The target is a phosphohistidine phosphatase from Alphaproteobacteria.

Target sequence: MKYLYIIRHAKAEKYVNGQEDHDRNLISAGVERANKLSMWLKNVEPNLEKIFVSSSKRTVQTSEVIQKYMNDISIEIKHELYSATKEDLINFLLFIEEDADSIGLVGHEPSLKQLAIYLTGAYSKGLENVLNKHFSTSSVIVLVLNIKRWDQISERIGVVSHYYDSLSL

Starting minibinder sequence: MKEKVEEYFEKYNFSEKDKKEIREDVEKGLKEGLDAIFETTFSIGYYEVFEDLGVIDIIYASEK

Backbone model:
Amino acid sequence: MKYLYIIRHAKAEKYVNGQEDHDRNLISAGVERANKLSMWLKNVEPNLEKIFVSSSKRTVQTSEVIQKYMNDISIEIKHELYSATKEDLINFLLFIEEDADSIGLVGHEPSLKQLAIYLTGAYSKGLENVLNKHFSTSSVIVLVLNIKRWDQISERIGVVSHYYDSLSL
Amino acid sequence: MKEKVEEYFEKYNFSEKDKKEIREDVEKGLKEGLDAIFETTFSIGYYEVFEDLGVIDIIYASEK
Repeated sequence: MKYLYIIRHAKAEKYVNGQEDHDRNLISAGVERANKLSMWLKNVEPNLEKIFVSSSKRTVQTSEVIQKYMNDISIEIKHELYSATKEDLINFLLFIEEDADSIGLVGHEPSLKQLAIYLTGAYSKGLENVLNKHFSTSSVIVLVLNIKRWDQISERIGVVSHYYDSLSL
Repeated sequence: MKEKVEEYFEKYNFSEKDKKEIREDVEKGLKEGLDAIFETTFSIGYYEVFEDLGVIDIIYASEK
């Protein structure tokens, strides 16, 4: 069994002319929601072991908040995850040399949701509509993949087992 | 939506090129869906602009 945590970065500064998108920081409300996300992640089994993180400031800062709550988590920053398409994410997973069973991607919309849709063939009870909703900042989809190696991922191989919506009560 | 887009441009500083692209992509996304926006826009910063405008929520509501 492999477990994939699809994680959208926390809320960041607005995009404005003259600022590089890559360099936008989390806002304080984003940090607060990243703290709540991290507390939720700590209680998910199997626990997240390693995250691959887009190189942007907002994704790195989100992963730093997660690491504060999950001290043993391994973080690897990957520039290719910045502006990655769905196809880029699929190829990234197919070619990772990783033995960990529980990994996360901290990245950007719209490709994260598109990846989740590609990989999902079934849903745990109560989660049937998760992919029909807006995937907000500081939210997580957890997929259970009935595979032994990451190079075995394919369309509809996974089950949505957990969902955290930072905007839900 | 056109009025909301222009109000957004008054709050935040965008180049005229970015304003033109955002106007066009908002219209296309509302008419044709998220896949149309994705094909024409690679900037992930624009996705967050569309979120602020409520365009993403409108598209999901219309697809149900």

Nothing here is measured at the bench: both the structures and the effects of mutations are computed predictions.

## Trial 1: Asp18Met

Binder Asp18, in helix 2, only grazes target Tyr15. With Asp18Met, the binder is predicted to perform like the parent sequence, the best design so far. Methionine rests against the tyrosine ring, but the added contact brings no evident gain, and Asp18 stays.

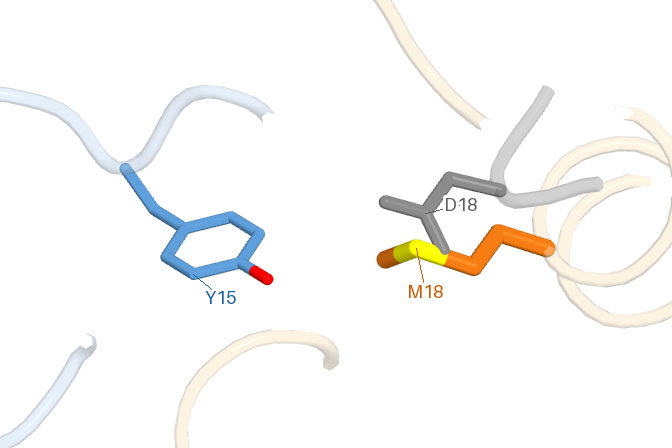
Asp18Met beside target Tyr15, with the old side chain in gray, the new one in orange and the target in blue. The close-ups each come from a single predicted structure, whose polar contacts are dashed; the text follows the consensus of the predictions, so the two can differ.

## Trial 2: Ser15Asp, Phe42Arg, Glu51Leu

Binder loop residues Ser15 and Phe42 brush target Asn17 and Ser83, respectively. Binder Glu51, in helix 4, forms a salt bridge with target Arg8 and a hydrogen bond with target His134. Against the parent sequence, the variant loses on predicted affinity and is dropped. It has no reliable bound position. Leucine cannot pair with arginine, a plausible cause, though the other mutations may contribute.

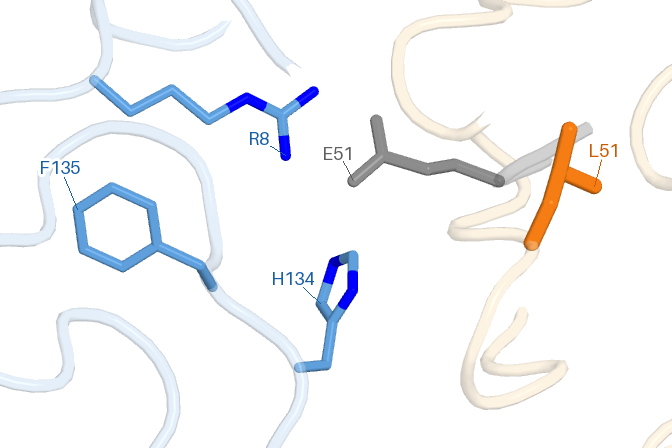
Glu51Leu with target Arg8, His134 and Phe135.

## Trial 3: Glu63Leu

Glu63, in the binder's C-terminal tail, has no lasting contact with the target. Glu63Leu improves predicted binding and is kept. Leucine just reaches target Asn132, while binder Phe38, Thr41 and Tyr60 gain contacts with target Lys113, Pro110 and Asn132, respectively. The benefit may come from this wider settling of the interface.

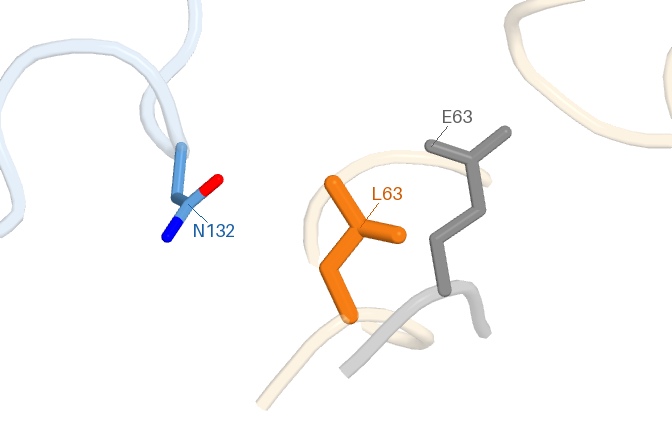
Glu63Leu with target Asn132.

## Trial 4: Gly29Leu, Ile44Pro

Binder Gly29, in helix 2, has no regular target partner, and Ile44, at the start of helix 4, leans on target Tyr82. For this pair, binding is expected to rise, and both carry forward. Leu29 also lacks a partner, Pro44 meets target His108, and binder Phe38 gains a backbone hydrogen bond to target Gln114. Leucine favors helices more than glycine does, and proline suits a helix's first turn, so either could steady the fold.

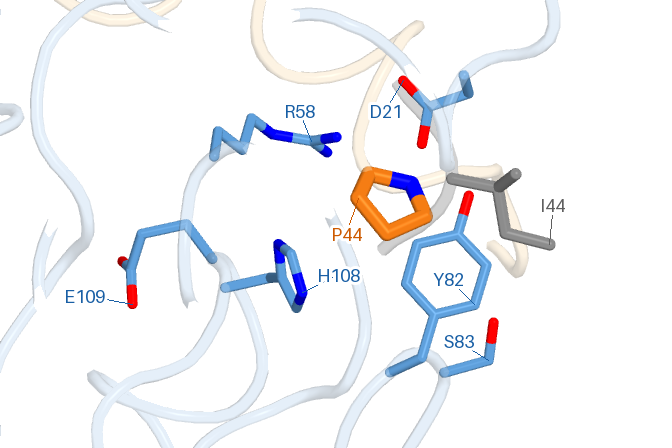
Ile44Pro with target residues including Tyr82, Ser83 and His108.

## Trial 5: Tyr46Gln, Glu51Asp, Tyr60Met

In binder helix 4, Tyr46 lies against target Tyr15, and Glu51 engages target Arg8 and His134. In helix 5, Tyr60 hydrogen-bonds to target Lys113 and covers target Asn132, Lys133 and His134. With these mutations, the binder is predicted to underperform the parent sequence badly, so none is kept. Gln46 loses its contact, Asp51 keeps its polar bonds but not its packing, and Met60 loses the hydrogen bond and target Asn132. Any of these losses could matter.

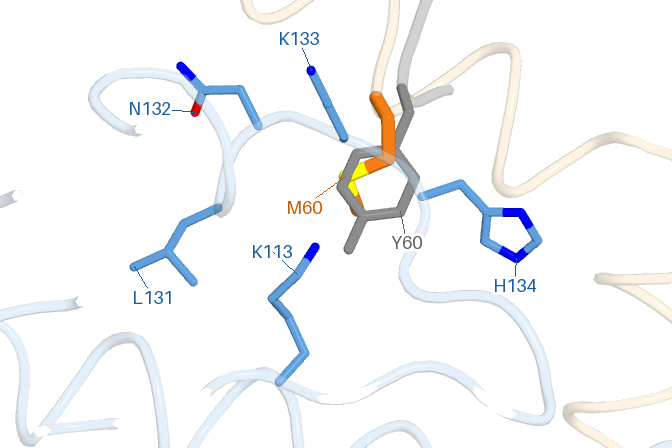
Tyr60Met with target Lys113 and Leu131 through His134.

## Trial 6: Phe50Tyr

Binder Phe50, in helix 4, makes no sustained target contact. Against the parent sequence, the Phe50Tyr variant loses heavily on predicted affinity and is set aside. The binder can no longer be placed with confidence, and the contacts do not explain why an added hydroxyl costs so much.

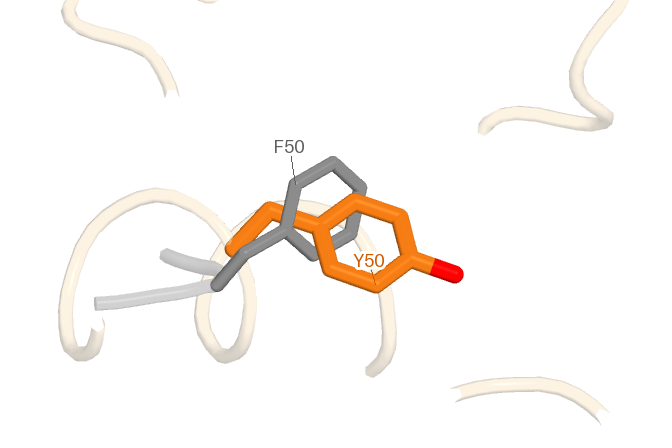
Phe50Tyr, with no target residue near enough to draw.

## Trial 7: Tyr60Ser

Binder Tyr60 spans target Lys113 and the target loop from Asn132 to His134. Tyr60Ser greatly weakens predicted binding and is discarded. Serine holds none of these contacts, and binder Phe38 also lets go of target Lys113, Gln114 and Ile117. A hydroxyl alone seems insufficient without the ring's reach and surface.

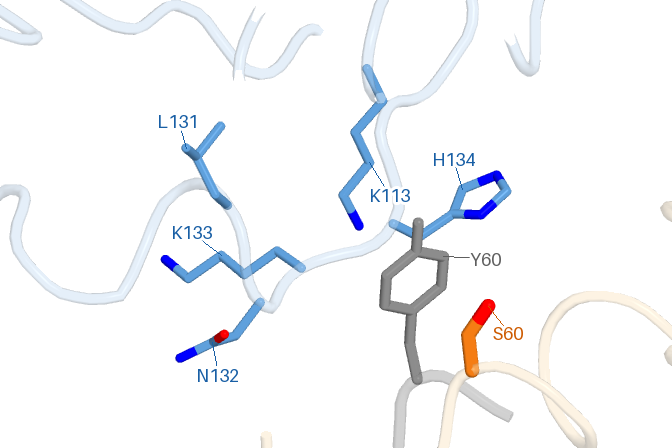
Tyr60Ser with target Lys113 and Leu131 through His134.

## Trial 8: Pro44Ile, Ile56His

Binder Pro44 touches target His108, and Ile56, in binder helix 5, sits against target His134. For this pair, binding is expected to fall sharply, and the parent sequence stands. No dependable complex emerges. Earlier designs accommodate Ile44, which casts suspicion on the more polar His56, but the effects are not separated.

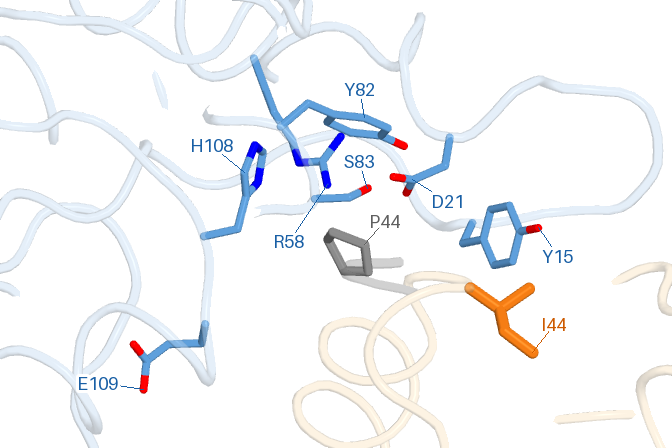
Pro44Ile, overlaid on the parent's pose, with target residues including Tyr82, Ser83 and His108.

## Trial 9: Tyr60Thr

Binder Tyr60 bonds to target Lys113 and lies along target Asn132 to His134. With Tyr60Thr, the binder is predicted to underperform the parent sequence, so tyrosine stays. Threonine only skims target Asn132, and binder Phe38 loses target Lys113 and Gln114. Like serine, it is probably too short, although the penalty is smaller.

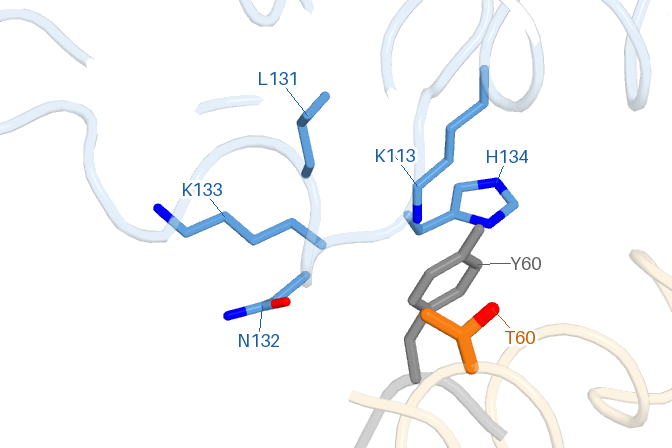
Tyr60Thr with target Lys113 and Leu131 through His134.

## Trial 10: Asn13Trp, Tyr60His

Binder loop residue Asn13 shares a backbone hydrogen bond with target Asn17, while binder Tyr60 links target Lys113 to the His134 loop. Against the parent sequence, the variant loses on predicted affinity and is dropped. Trp13 keeps the backbone bond and adds packing. His60 preserves most of tyrosine's contacts, but both it and binder Leu63 lose target Asn132. The smaller ring may cover this loop less well, though tryptophan could share the blame.

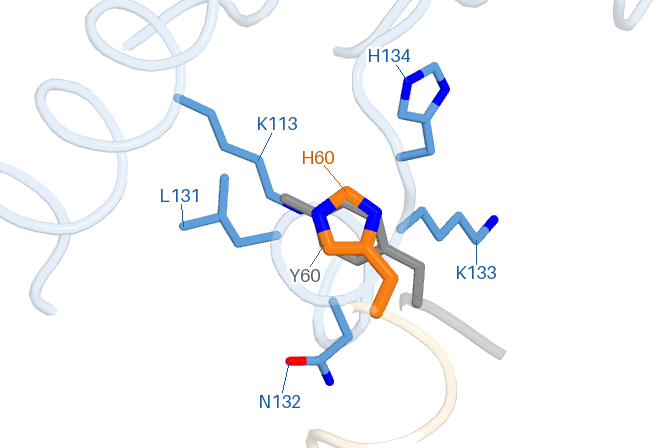
Tyr60His with target Lys113 and Leu131 through His134.

## Trial 11: Phe38Asn, Ser43Asn, Tyr46Pro

Binder Phe38, in helix 3, contacts target Lys113, Gln114 and Ile117. Binder Ser43, in a loop, has no stable partner, and Tyr46 meets target Tyr15. For these mutations, binding is expected to rise, and all are kept. Asn38 retains only target Ile117, Asn43 grazes target Ser83, and Pro46 still touches target Tyr15, which gains a hydrogen bond from binder Asp18. Proline may help shape the start of helix 4, but no single mutation can be credited.

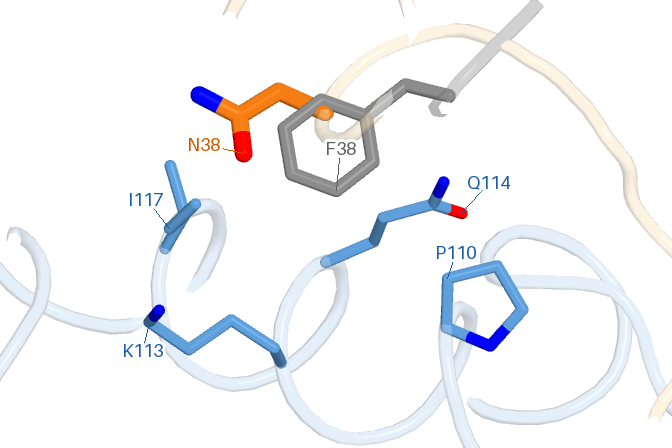
Phe38Asn with target Pro110, Lys113, Gln114 and Ile117.

## Trial 12: Glu39Leu, Gly45Trp, Glu51Leu

Binder Glu39, in helix 3, brushes target Gln114. In helix 4, Gly45 lies just within reach of target Tyr15, Asp21, Arg24 and Arg58, and Glu51 pairs with target Arg8. The combination greatly weakens predicted binding and is discarded. The binder's placement becomes uncertain. Tryptophan probably overfills the space at position 45, and leucine at 51 again rules out the salt bridge.

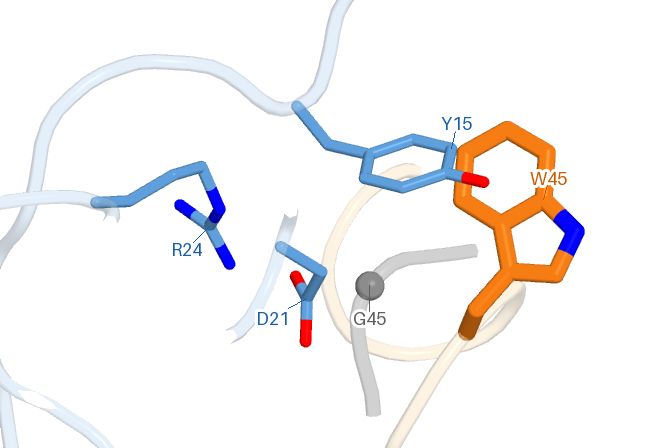
Gly45Trp, overlaid on the parent's pose, with target Tyr15, Asp21 and Arg24.

## Trial 13: Tyr12Glu, Thr40Leu

In the binder's loops, Tyr12 rests on target Lys14 and Val16, and Thr40 makes a backbone hydrogen bond to target Gln114. With both mutations, the binder is predicted to fall far short of the parent sequence, and neither is kept. Glu12 gains a salt bridge to target Lys14, but Leu40 disengages, and the hydrogen bonds to target Asn17 and Tyr15 vanish. The new charge pair apparently cannot offset these losses.

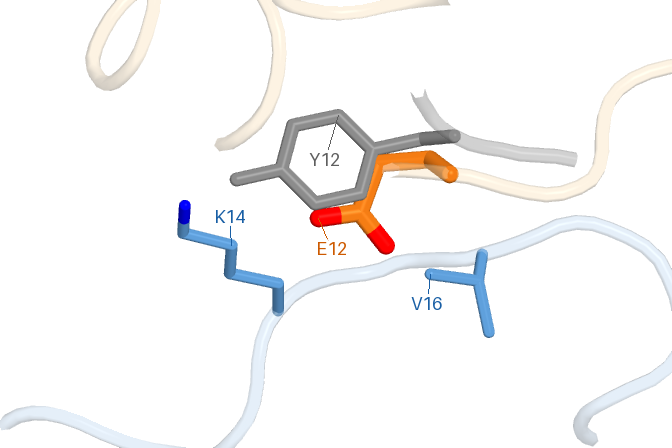
Tyr12Glu with target Lys14 and Val16.

## Trial 14: Thr41Gln, Phe50Tyr

Binder loop residue Thr41 touches target Thr85, while binder Phe50 still lacks a target partner. Against the parent sequence, the variant wins on predicted affinity, and both mutations carry forward. Gln41 stays on target Thr85, Tyr50 gains no lasting contact, and binder Asp52 loses its salt bridge to target Lys11, so the contacts leave the gain unexplained. Phe50Tyr alone is costly in trial 6, suggesting that its effect depends on Gln41 or the mutations from trial 11.

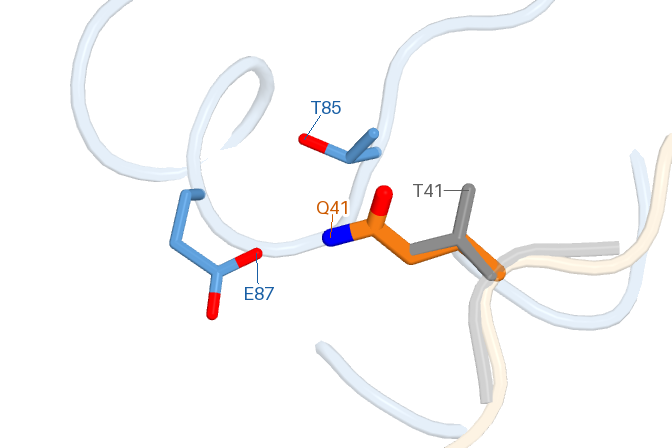
Thr41Gln with target Thr85 and Glu87.

## Trial 15: Asp57Gln, Leu63Tyr

Binder Asp57, in helix 5, hydrogen-bonds to target His134, and binder Leu63 lies against target Asn132. The pair severely weakens predicted binding and is dropped. No trustworthy bound arrangement remains. Glutamine may be a poorer partner for histidine than the short, charged aspartate, or tyrosine may crowd the tail.

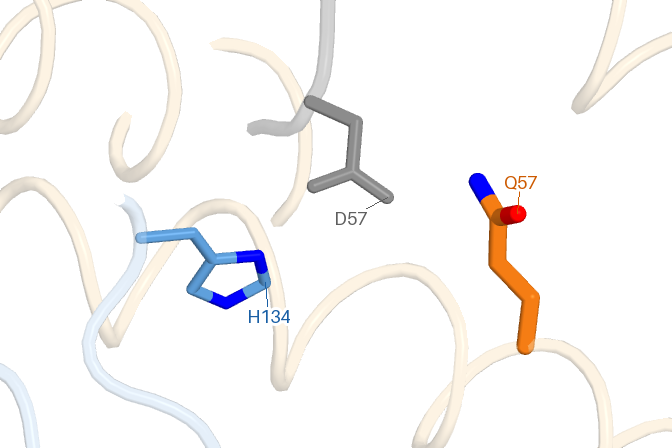
Asp57Gln, overlaid on the parent's pose, with target His134.

## Trial 16: Tyr12Met, Phe14Tyr, Val49Arg

Binder loop residues Tyr12 and Phe14, with Val49 in helix 4, together cover the target loop from Lys14 to Val16. For these mutations, binding is expected to fall steeply, and the parent sequence stands. The modelled complex is too uncertain to read. A long, charged arginine may disrupt the nonpolar packing around target Tyr15, though either loop mutation could also hurt.

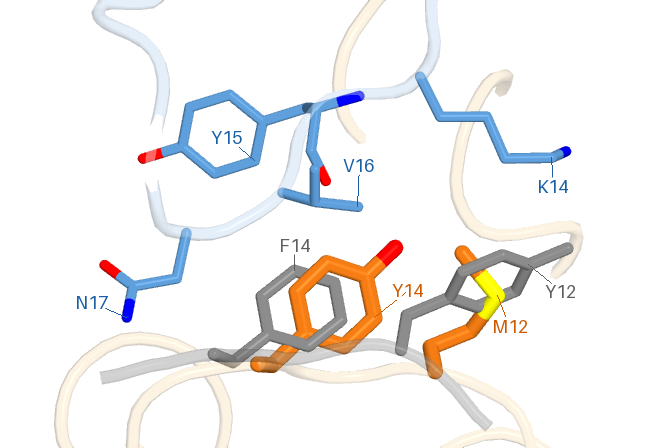
Phe14Tyr and Tyr12Met, overlaid on the parent's pose, with target Lys14 through Asn17.

## Trial 17: Tyr47Ala

Binder Tyr47, in helix 4, lies across target Glu109 and Pro110. With Tyr47Ala, the binder is predicted to underperform the parent sequence by a wide margin, so tyrosine stays. The variant finds no convincing position on the target. Aromatic rings fit well against proline, and alanine's methyl group probably cannot replace that surface.

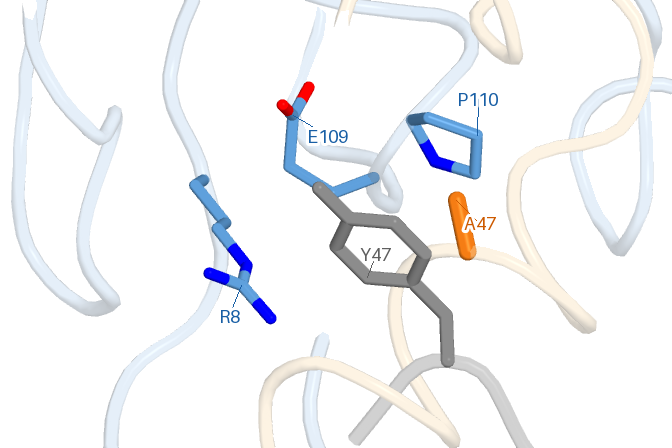
Tyr47Ala, overlaid on the parent's pose, with target Arg8, Glu109 and Pro110.

## Trial 18: Glu51Arg

Binder Glu51 pairs with target Arg8 and hydrogen-bonds to target His134. Against the parent sequence, the Glu51Arg variant loses heavily on predicted affinity and is discarded. Its bound position is unresolved. Reversing the charge likely turns attraction to target Arg8 into repulsion. The losing variants with leucine or aspartate here fit a need for both charge and length, though they carry other mutations.

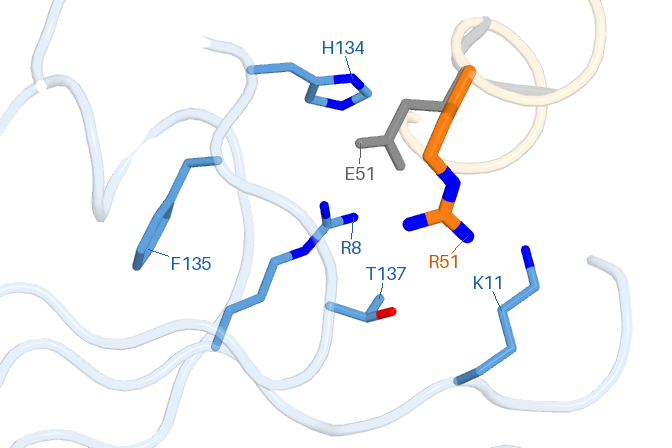
Glu51Arg, overlaid on the parent's pose, with target residues including Arg8, Lys11 and His134.

## Trial 19: Gly45Ala

Binder Gly45 lightly contacts target Tyr15, Asp21, Arg24 and Arg58. Gly45Ala greatly weakens predicted binding and is not kept. The new methyl group presses against target Tyr15 and Asp21. This extra contact probably reflects crowding where helix 4 needs to approach closely.

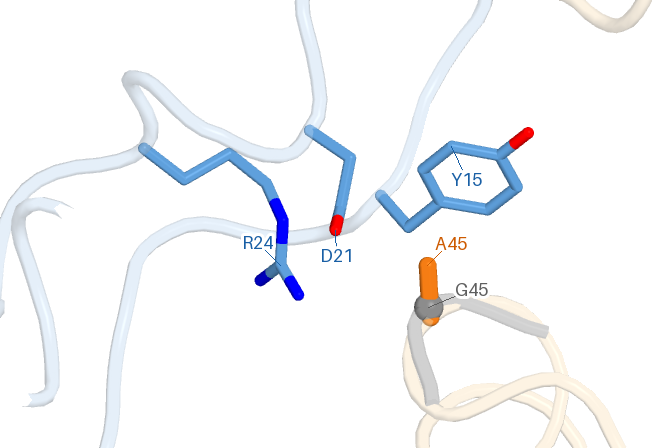
Gly45Ala with target Tyr15, Asp21 and Arg24.

## Final design

The best design comes from trial 14 and is predicted to bind far better than the start, with a confidently modelled interface. It carries Gly29Leu, Phe38Asn, Thr41Gln, Ser43Asn, Ile44Pro, Tyr46Pro, Phe50Tyr and Glu63Leu.

Final sequence: MKEKVEEYFEKYNFSEKDKKEIREDVEKLLKEGLDAINETQFNPGPYEVYEDLGVIDIIYASLK

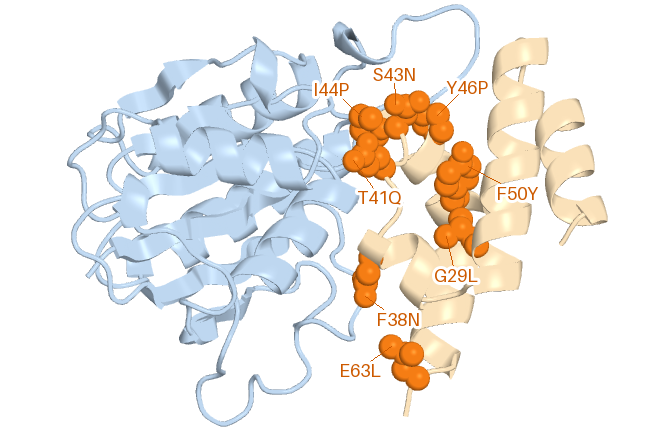
The final complex, with the target in pale blue, the binder in pale orange and side chains that differ from the start as orange spheres.

## What the predictions favor

The predictions favor a binder whose helix 4 offers acidic side chains to the target's basic ones. Glu51, facing target Arg8, has the most direct support. Glu48 pairs with target Arg24 and Arg58, and Asp52 with target Lys14, though neither is varied. The same helix does best with glycine at 45 and a broad ring at 47 against target Pro110. Prolines at 44 and 46 appear in improved designs, but only alongside other mutations.

Around target Asn132 to His134, the favored binder has tyrosine at 60, long enough to reach target Lys113, and leucine rather than glutamate at 63. Grouped mutations give weaker support for keeping binder Ile56 and Asp57 against target His134, and binder Tyr12, Phe14 and Val49 around target Lys14 to Val16.

The predictions argue against added bulk at binder position 45, small side chains at 47 or 60, and positive charge at 51.